# Reading an interface: a minibinder for a DUF4174 protein

The target was a DUF4174 domain-containing protein from Taibaiella, possibly a single domain of it, and the binder was a 64-residue miniprotein.

Target sequence: MLNNEYSNLNKVLFNNSKLIENKNNIEKNISEGLLTFRTLVIISPFINETEESAQLEKILAACKLQSNDYNVSVLTNDWSYFRNAASIKEILLFGVSEKDLNLNILMPFNQVIRFDNRVWIKSSSIAEMMKSQEIKNNLWQNALKPHFLG

Starting binder: SDIKVKIESHVGDLYFIEYEKDNKIYYAVVDLKEDEVFMASGPDNKPISEEDIKIIIEQVKKLA

Here is the predicted structure of the unmutated complex.
């Protein structure tokens, strides 16, 4: 099942329901014991879905993550939804902060932070990355390359 | 100055490279489908000029 499990009709007819459907996808993955992915990517809603989705996919490919290695979720819940999923070893926050997840810690941008026996990397939204090569290079140099590629 | 490129690996059209310019070593991810240097790192945080981007991409294409 894809991140957008339903047809394009869901995207057109259910603007606010798109967030509800993303929440249901997260709960379904956890409840079915789909503990096969190791990387959770939490994003802010896309402004331009086609361009930003393609950009995100390229970033994840650069981390050498295959489609089965990760799950992309739009922020709808705090961290408690994912905390009991032991398979999740790293969390990428793009356009999302630790405050949005009700976490009482400080995560600087573009750094590898270790918390709750997991790696956390916070950065700007995909839209902001597309506007700034400097942001992409800083994310890569300081966090993604060191963590994923060594 | 001369740019010397070495390909370390690739995933599809994304090429992970090392390049040397002005006696400094840089690392980059080059997308040959879109003809771009997608992400780069090195000892400084200077943007890569358009001329250098073209040279890097041409060398990656020759080596690939």
């Amino acid at each position: 099942m894809l991140n957008n499990e339903y047809s394009n009709l869901n995207k057109v007819l259910f603007n606010n329901s798109k967030l509800i459907e993303n929440k249901n996808n997260i709960e379904k993955n956890i409840s079915e014991g789909l503990l096969t992915f190791r990387t959770l990517v939490i994003i802010s809603p896309f402004i331009n879905e086609t361009e930003e989705s393609a950009q995100l996919e390229k970033i994840l490919a650069a981390c050498k993550l295959q489609s089965n290695d990760y799950n992309v979720s739009v922020l709808t819940n705090d961290w408690s939804y994912f905390r009991n999923a032991a398979s999740i070893k790293e969390i990428l926050l793009f356009g999302v902060s630790e405050k949005d997840l009700n976490l009482n810690i400080l995560m600087p941008f573009n750094q590898v932070i270790r918390f709750d026996n997991r790696v956390w990397i916070k950065s700007s939204s995909i839209a902001e990355m597309m506007k700034s090569q400097e942001i992409k290079n800083n994310l890569w140099q300081n966090a993604l390359k060191p963590h994923f590629l060594g | 100055s001369d740019i010397k490129v070495k390909i370390e690996s690739h995933v599809g059209d994304l090429y992970f490279i090392e390049y040397e310019k002005d006696n400094k070593i840089y690392y980059a991810v080059v997308d040959l489908k879109e003809d771009e240097v997608f992400m780069a790192s090195g000892p400084d945080n200077k943007p890569i000029s358009e001329e250098d981007i073209k040279i890097i991409i041409e060398q990656v294409k020759k080596l690939a």

The site comprised the target's helical residues Q55, K58, I59, A61 and A62, the loop residue K64, and further helical residues between Q133 and L149. The binder faced it mainly with four β-strands. All structures and binding outcomes here were computed, and none was measured.

Each mutant changed one binder residue and was compared with the baseline, the best design up to that point.

## 1. V29→L

V29, on the binder's third strand, rested against the target's A62 and W140. By the model, the leucine mutant was less likely to bind and was dropped. L29 kept both partners, and binder M39 gained contact with target K136, so the contacts leave the decline unexplained. Valine's compact, branched shape may suit this strand better.

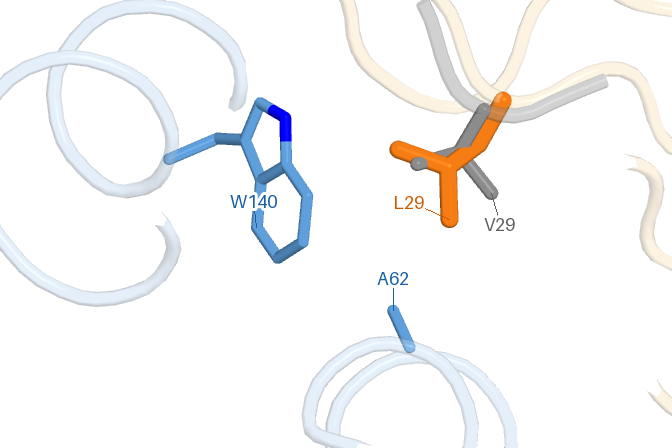
V29→L beside target A62 and W140, with the old side chain gray, the new one orange and target residues blue. Only one of the repeated predictions is pictured each time, with dashes for its possible hydrogen bonds; the text goes by what most predictions agree on, which may be fewer bonds.

## 2. L14→V

On the second strand, L14 covered the target's A61 and A62. Shortening it made predicted binding far less likely, and the binder could no longer be placed reliably. Alanines barely protrude from a helix, so valine probably lacked the reach to cover them.

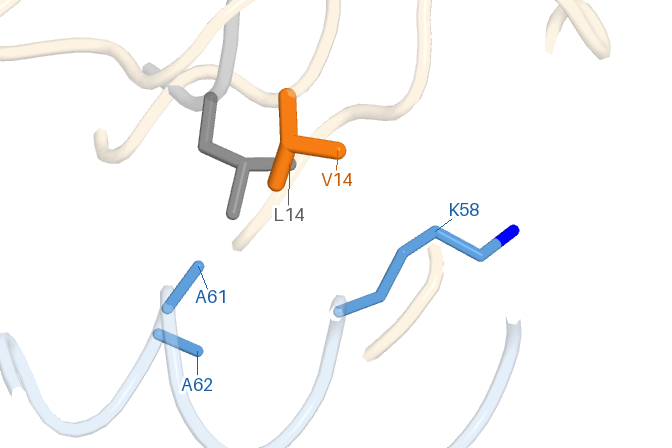
L14→V with target K58, A61 and A62.

## 3. D31→E

D31, on the third strand, formed a salt bridge with the target's K58. The model rated glutamate far less likely to bind and found no dependable arrangement for the complex. Since the charge was preserved, the extra methylene may have misplaced the carboxylate.

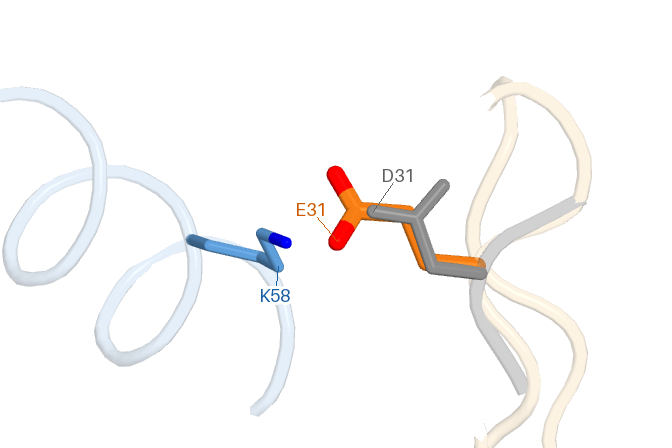
D31→E, laid onto the baseline's pose, with target K58.

## 4. F38→L

F38, on the fourth strand, lay against the target's Q55, K58 and I59, while its backbone hydrogen-bonded to Q133. With leucine, the modelled chance of binding fell sharply and the pose became uncertain. A smaller aliphatic group presumably could not replace the ring's broad, flat surface.

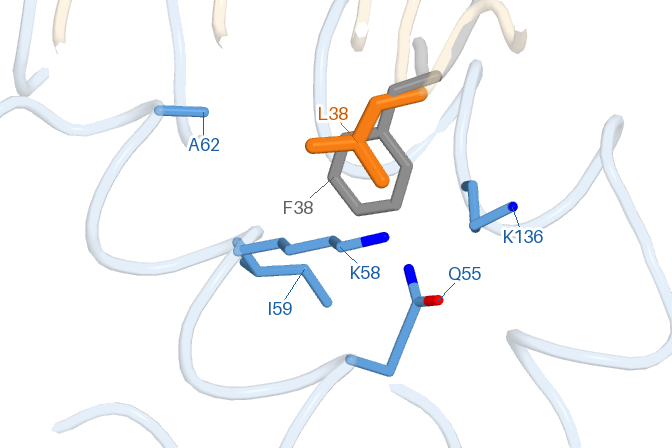
F38→L with target Q55, K58, I59, A62 and K136.

## 5. F38→Y

Tyrosine kept the ring that met target Q55, K58 and I59 and added a hydroxyl. This mutant was also much less likely to bind in the model, which gave it no trustworthy pose. Aromaticity alone was evidently insufficient: the hydroxyl may have been crowded, or buried without a partner.

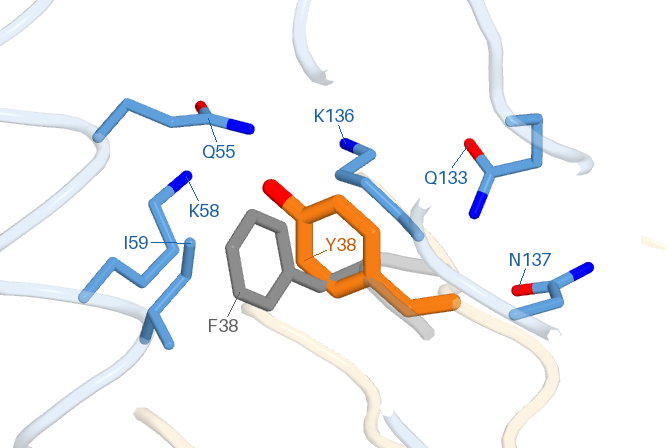
F38→Y, overlaid on the baseline's pose, with target Q55, K58, I59, Q133, K136 and N137.

## 6. D31→N

Asparagine replaced the carboxylate paired with target K58 by a neutral amide of similar size. Binding became far less likely, according to the model, and no placement was convincing. This suggested that the charge mattered as well as the length.

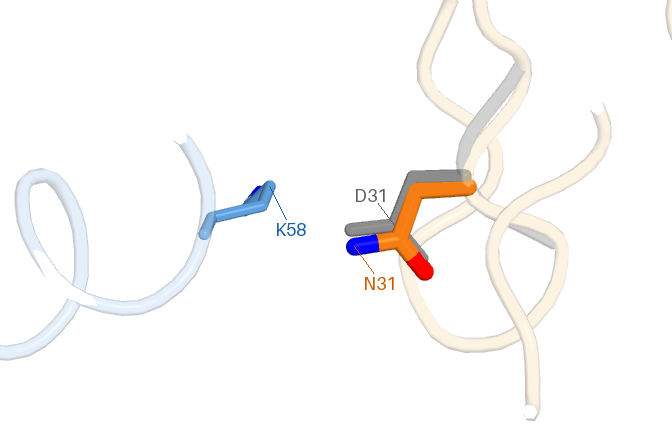
D31→N, superimposed on the baseline's pose, with target K58.

## 7. V29→T

Threonine exchanged a methyl for a hydroxyl in the side chain touching target A62 and W140. The computed likelihood of binding dropped steeply, leaving the pose unresolved. Because the shape hardly changed, the probable cost was a polar group in a nonpolar contact.

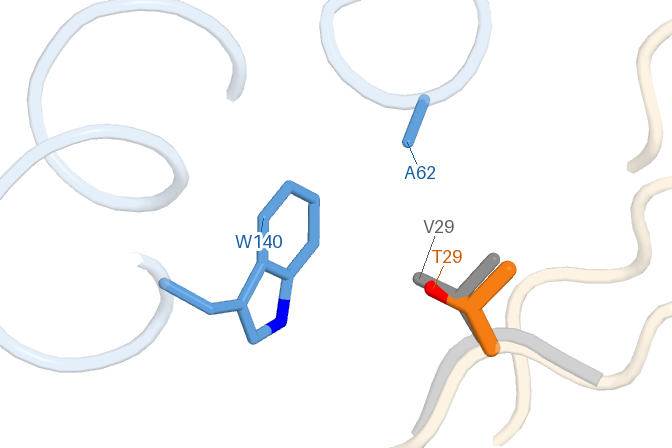
V29→T, set onto the baseline's pose, with target A62 and W140.

## 8. D31→Q

Glutamine both lengthened and neutralized the binder's salt-bridge partner for target K58. The model judged it far less likely to bind and could not dock it with confidence. Together, the three substitutions implied that position 31 needed a negative charge on a short side chain.

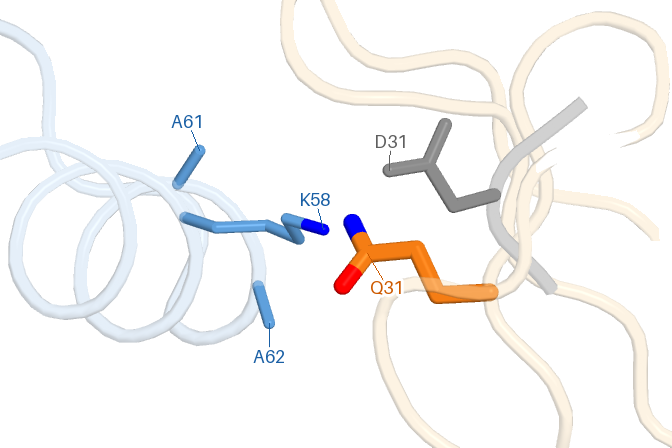
D31→Q, laid onto the baseline's pose, with target K58, A61 and A62.

## 9. V11→T

V11, on the first strand, only grazed the target's K64. Threonine left the predicted chance of binding about the same, so the baseline stood. T11 made no lasting target contact. The swap that was costly at position 29 was tolerated here, probably because this position was peripheral.

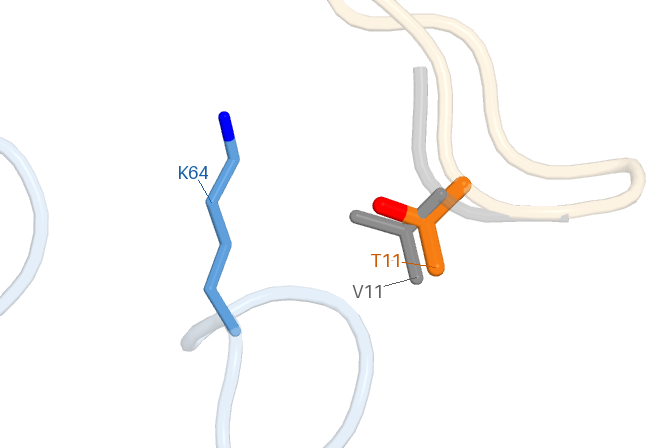
V11→T near target K64.

## 10. M39→F

M39, on the fourth strand, touched the target's W140. By the model, the phenylalanine mutant was more likely to bind, and it became the baseline. F39 retained W140 and also reached I59, A62 and K136, while the backbone of binder F38 gained a hydrogen bond to K136. The rigid ring seemed to fill space between the target's helices that methionine had left open.

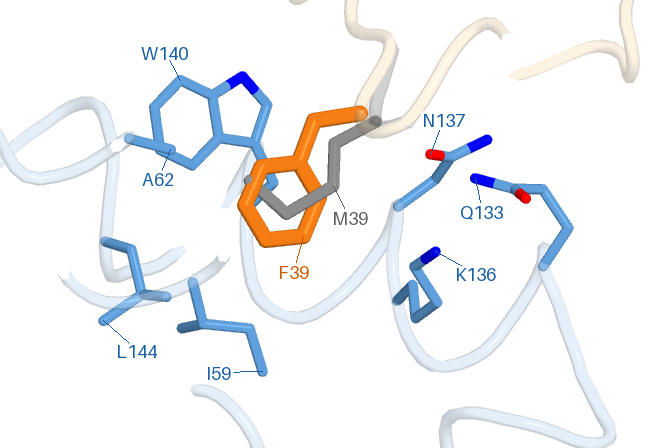
M39→F with target I59, A62, Q133, K136, N137, W140 and L144.

## 11. Y27→H

Y27, on the third strand, leaned against the target's K145. Histidine made binding more likely in the model and was carried forward alongside F39. H27 itself only brushed K145, but binder S41 now hydrogen-bonded to that lysine. The smaller ring may have freed K145 to reach the serine.

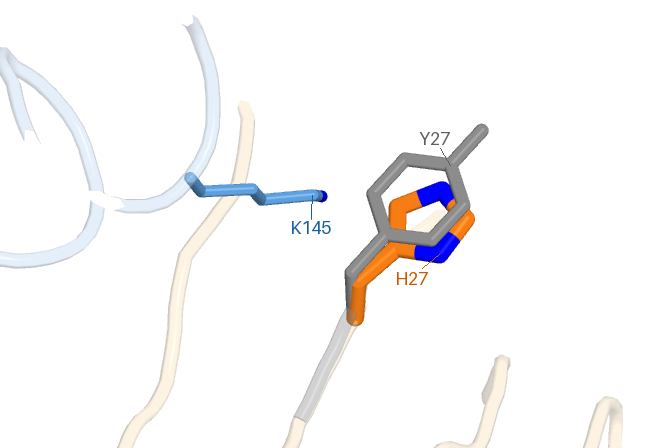
Y27→H beside target K145.

## 12. F39→M

This mutation restored methionine, with H27 still present, where the ring had contacted target I59, A62, K136 and W140. The mutant was predicted to be less likely to bind, so F39 stayed. M39 touched only W140, and the hydrogen bonds from binder F38 to K136 and from binder S41 to K145 disappeared. Phenylalanine was thus favored with either residue at position 27, perhaps because it seated the whole strand.

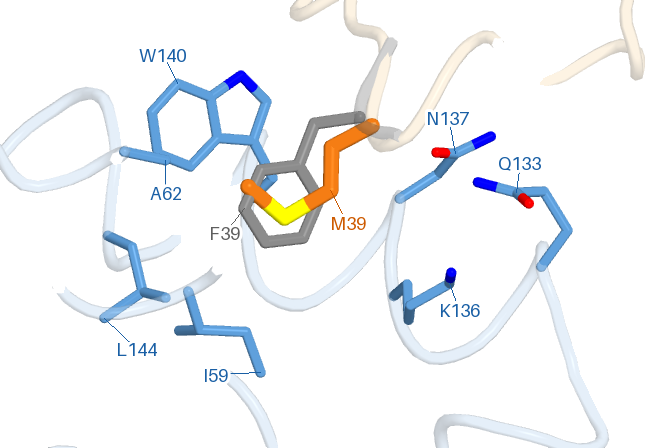
F39→M with target I59, A62, Q133, K136, N137, W140 and L144.

## 13. F38→N

In this baseline, F38 contacted the target's Q55, K58, I59 and K136, with backbone hydrogen bonds to Q133 and K136. Asparagine left the binder far less likely to bind, by the model, and without a credible pose. Its backbone could in principle make the same bonds, so the loss of the large nonpolar side chain was the likelier cause.

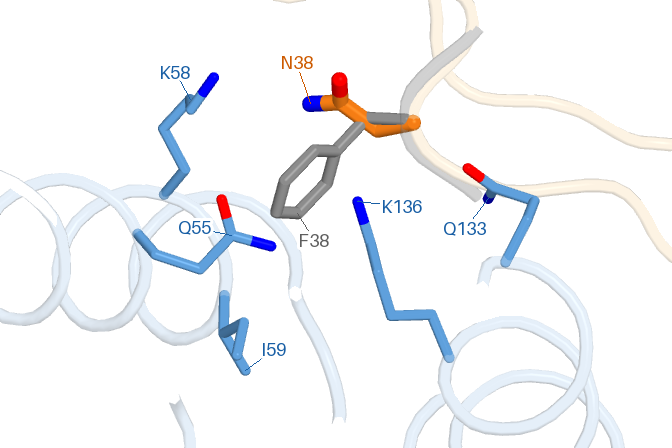
F38→N, overlaid on the baseline's pose, with target Q55, K58, I59, Q133 and K136.

## 14. F16→Y

F16, on the second strand, sat against the target's A62, K64 and L149. The model found tyrosine about equally likely to bind, and F16 was retained. Y16 kept those contacts and added a hydrogen bond to the A62 backbone. Binder D31 gained packing against K58, but binder S9 lost its hydrogen bond to K64, so gains and losses may have cancelled.

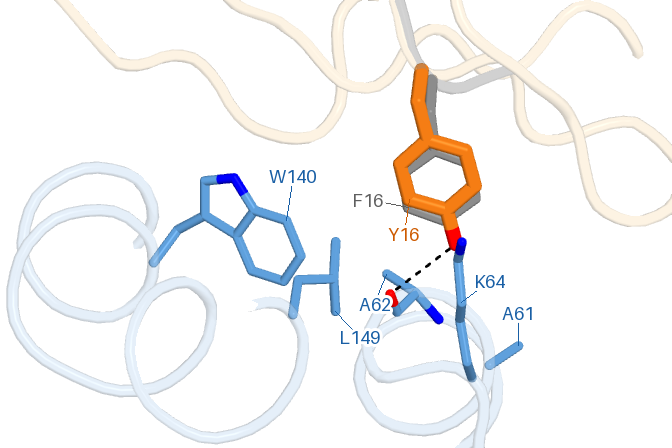
F16→Y with target A61, A62, K64, W140 and L149.

## 15. I48→V

I48 lay in a binder loop and had no persistent contact with the target. Predicted binding was essentially as likely with valine, and the baseline was kept. V48 also stayed clear of the target, so removing a methyl group presumably made little difference to the interface.

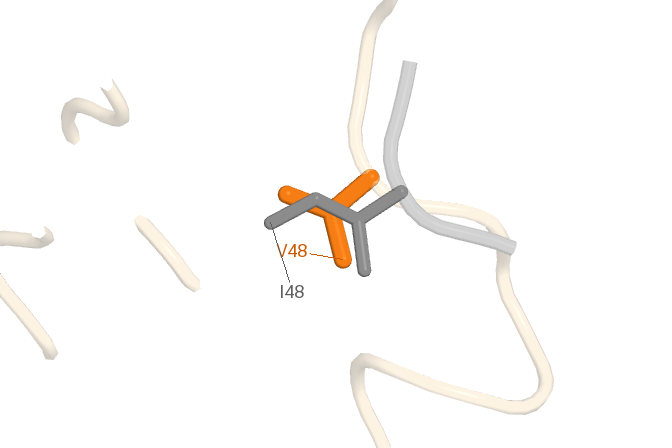
I48→V, with no target residue close enough to be drawn.

## 16. N45→I

The binder's loop residue N45, initially hydrogen-bonded to target N138, now only skimmed it. Isoleucine made binding neither clearly more nor less likely in the model and was not adopted. I45 nestled against N138 and Q141, but covering these polar side chains with a hydrocarbon probably offered little benefit.

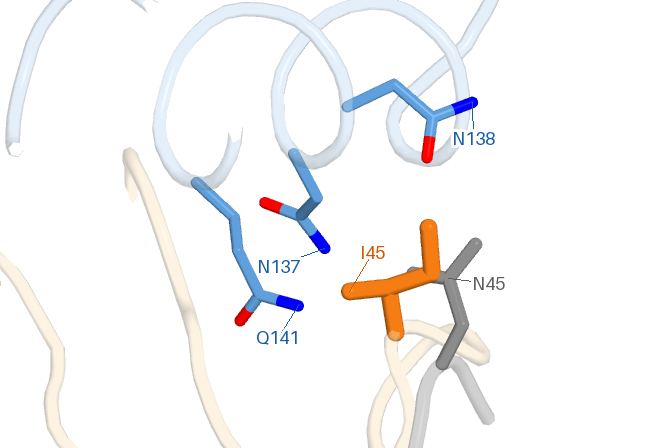
N45→I with target N137, N138 and Q141.

## The resulting design

The best design combined M39→F and Y27→H. By the model, it was far more likely to bind than the starting binder, and its interface was predicted with confidence.

Final binder: SDIKVKIESHVGDLYFIEYEKDNKIYHAVVDLKEDEVFFASGPDNKPISEEDIKIIIEQVKKLA

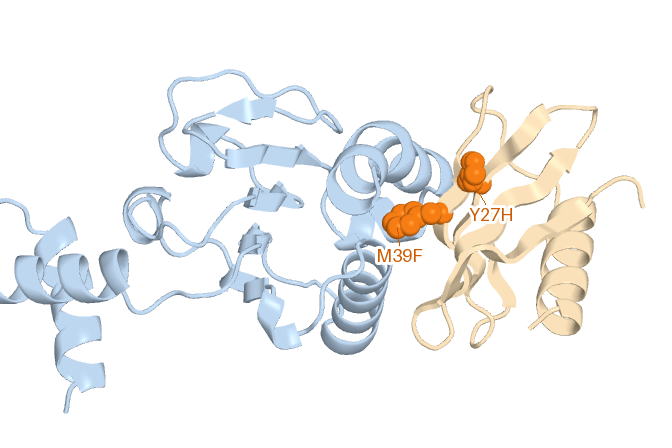
The final complex, with the target pale blue, the binder pale orange and the side chains that differ from the start as orange spheres.

## What this target wants

The predictions favored a closely fitted nonpolar center: binder F38 against target Q55, K58, I59 and K136, and binder F39 against I59, A62, K136 and W140. Beside these, they favored leucine at binder position 14 to cover A61 and A62, and valine at 29 against W140. Position 16 accepted either phenylalanine or tyrosine.

Among polar contacts, the model preferred a short, negatively charged aspartate at 31 for target K58, and histidine over tyrosine at 27, where the change coincided with binder S41 bonding to K145. Binder E36 also paired with K58, and the backbones of F38, A40 and G42 hydrogen-bonded to target Q133, K136, N137 and Q141, although no mutant isolated their contribution.

The changes to avoid, on these predictions, were shrinking 14, enlarging 29 or making it polar, lengthening or neutralizing 31, returning 39 to methionine, and replacing F38, even with tyrosine. Binder positions 11, 45 and 48 tolerated the substitutions tried but gained nothing from them.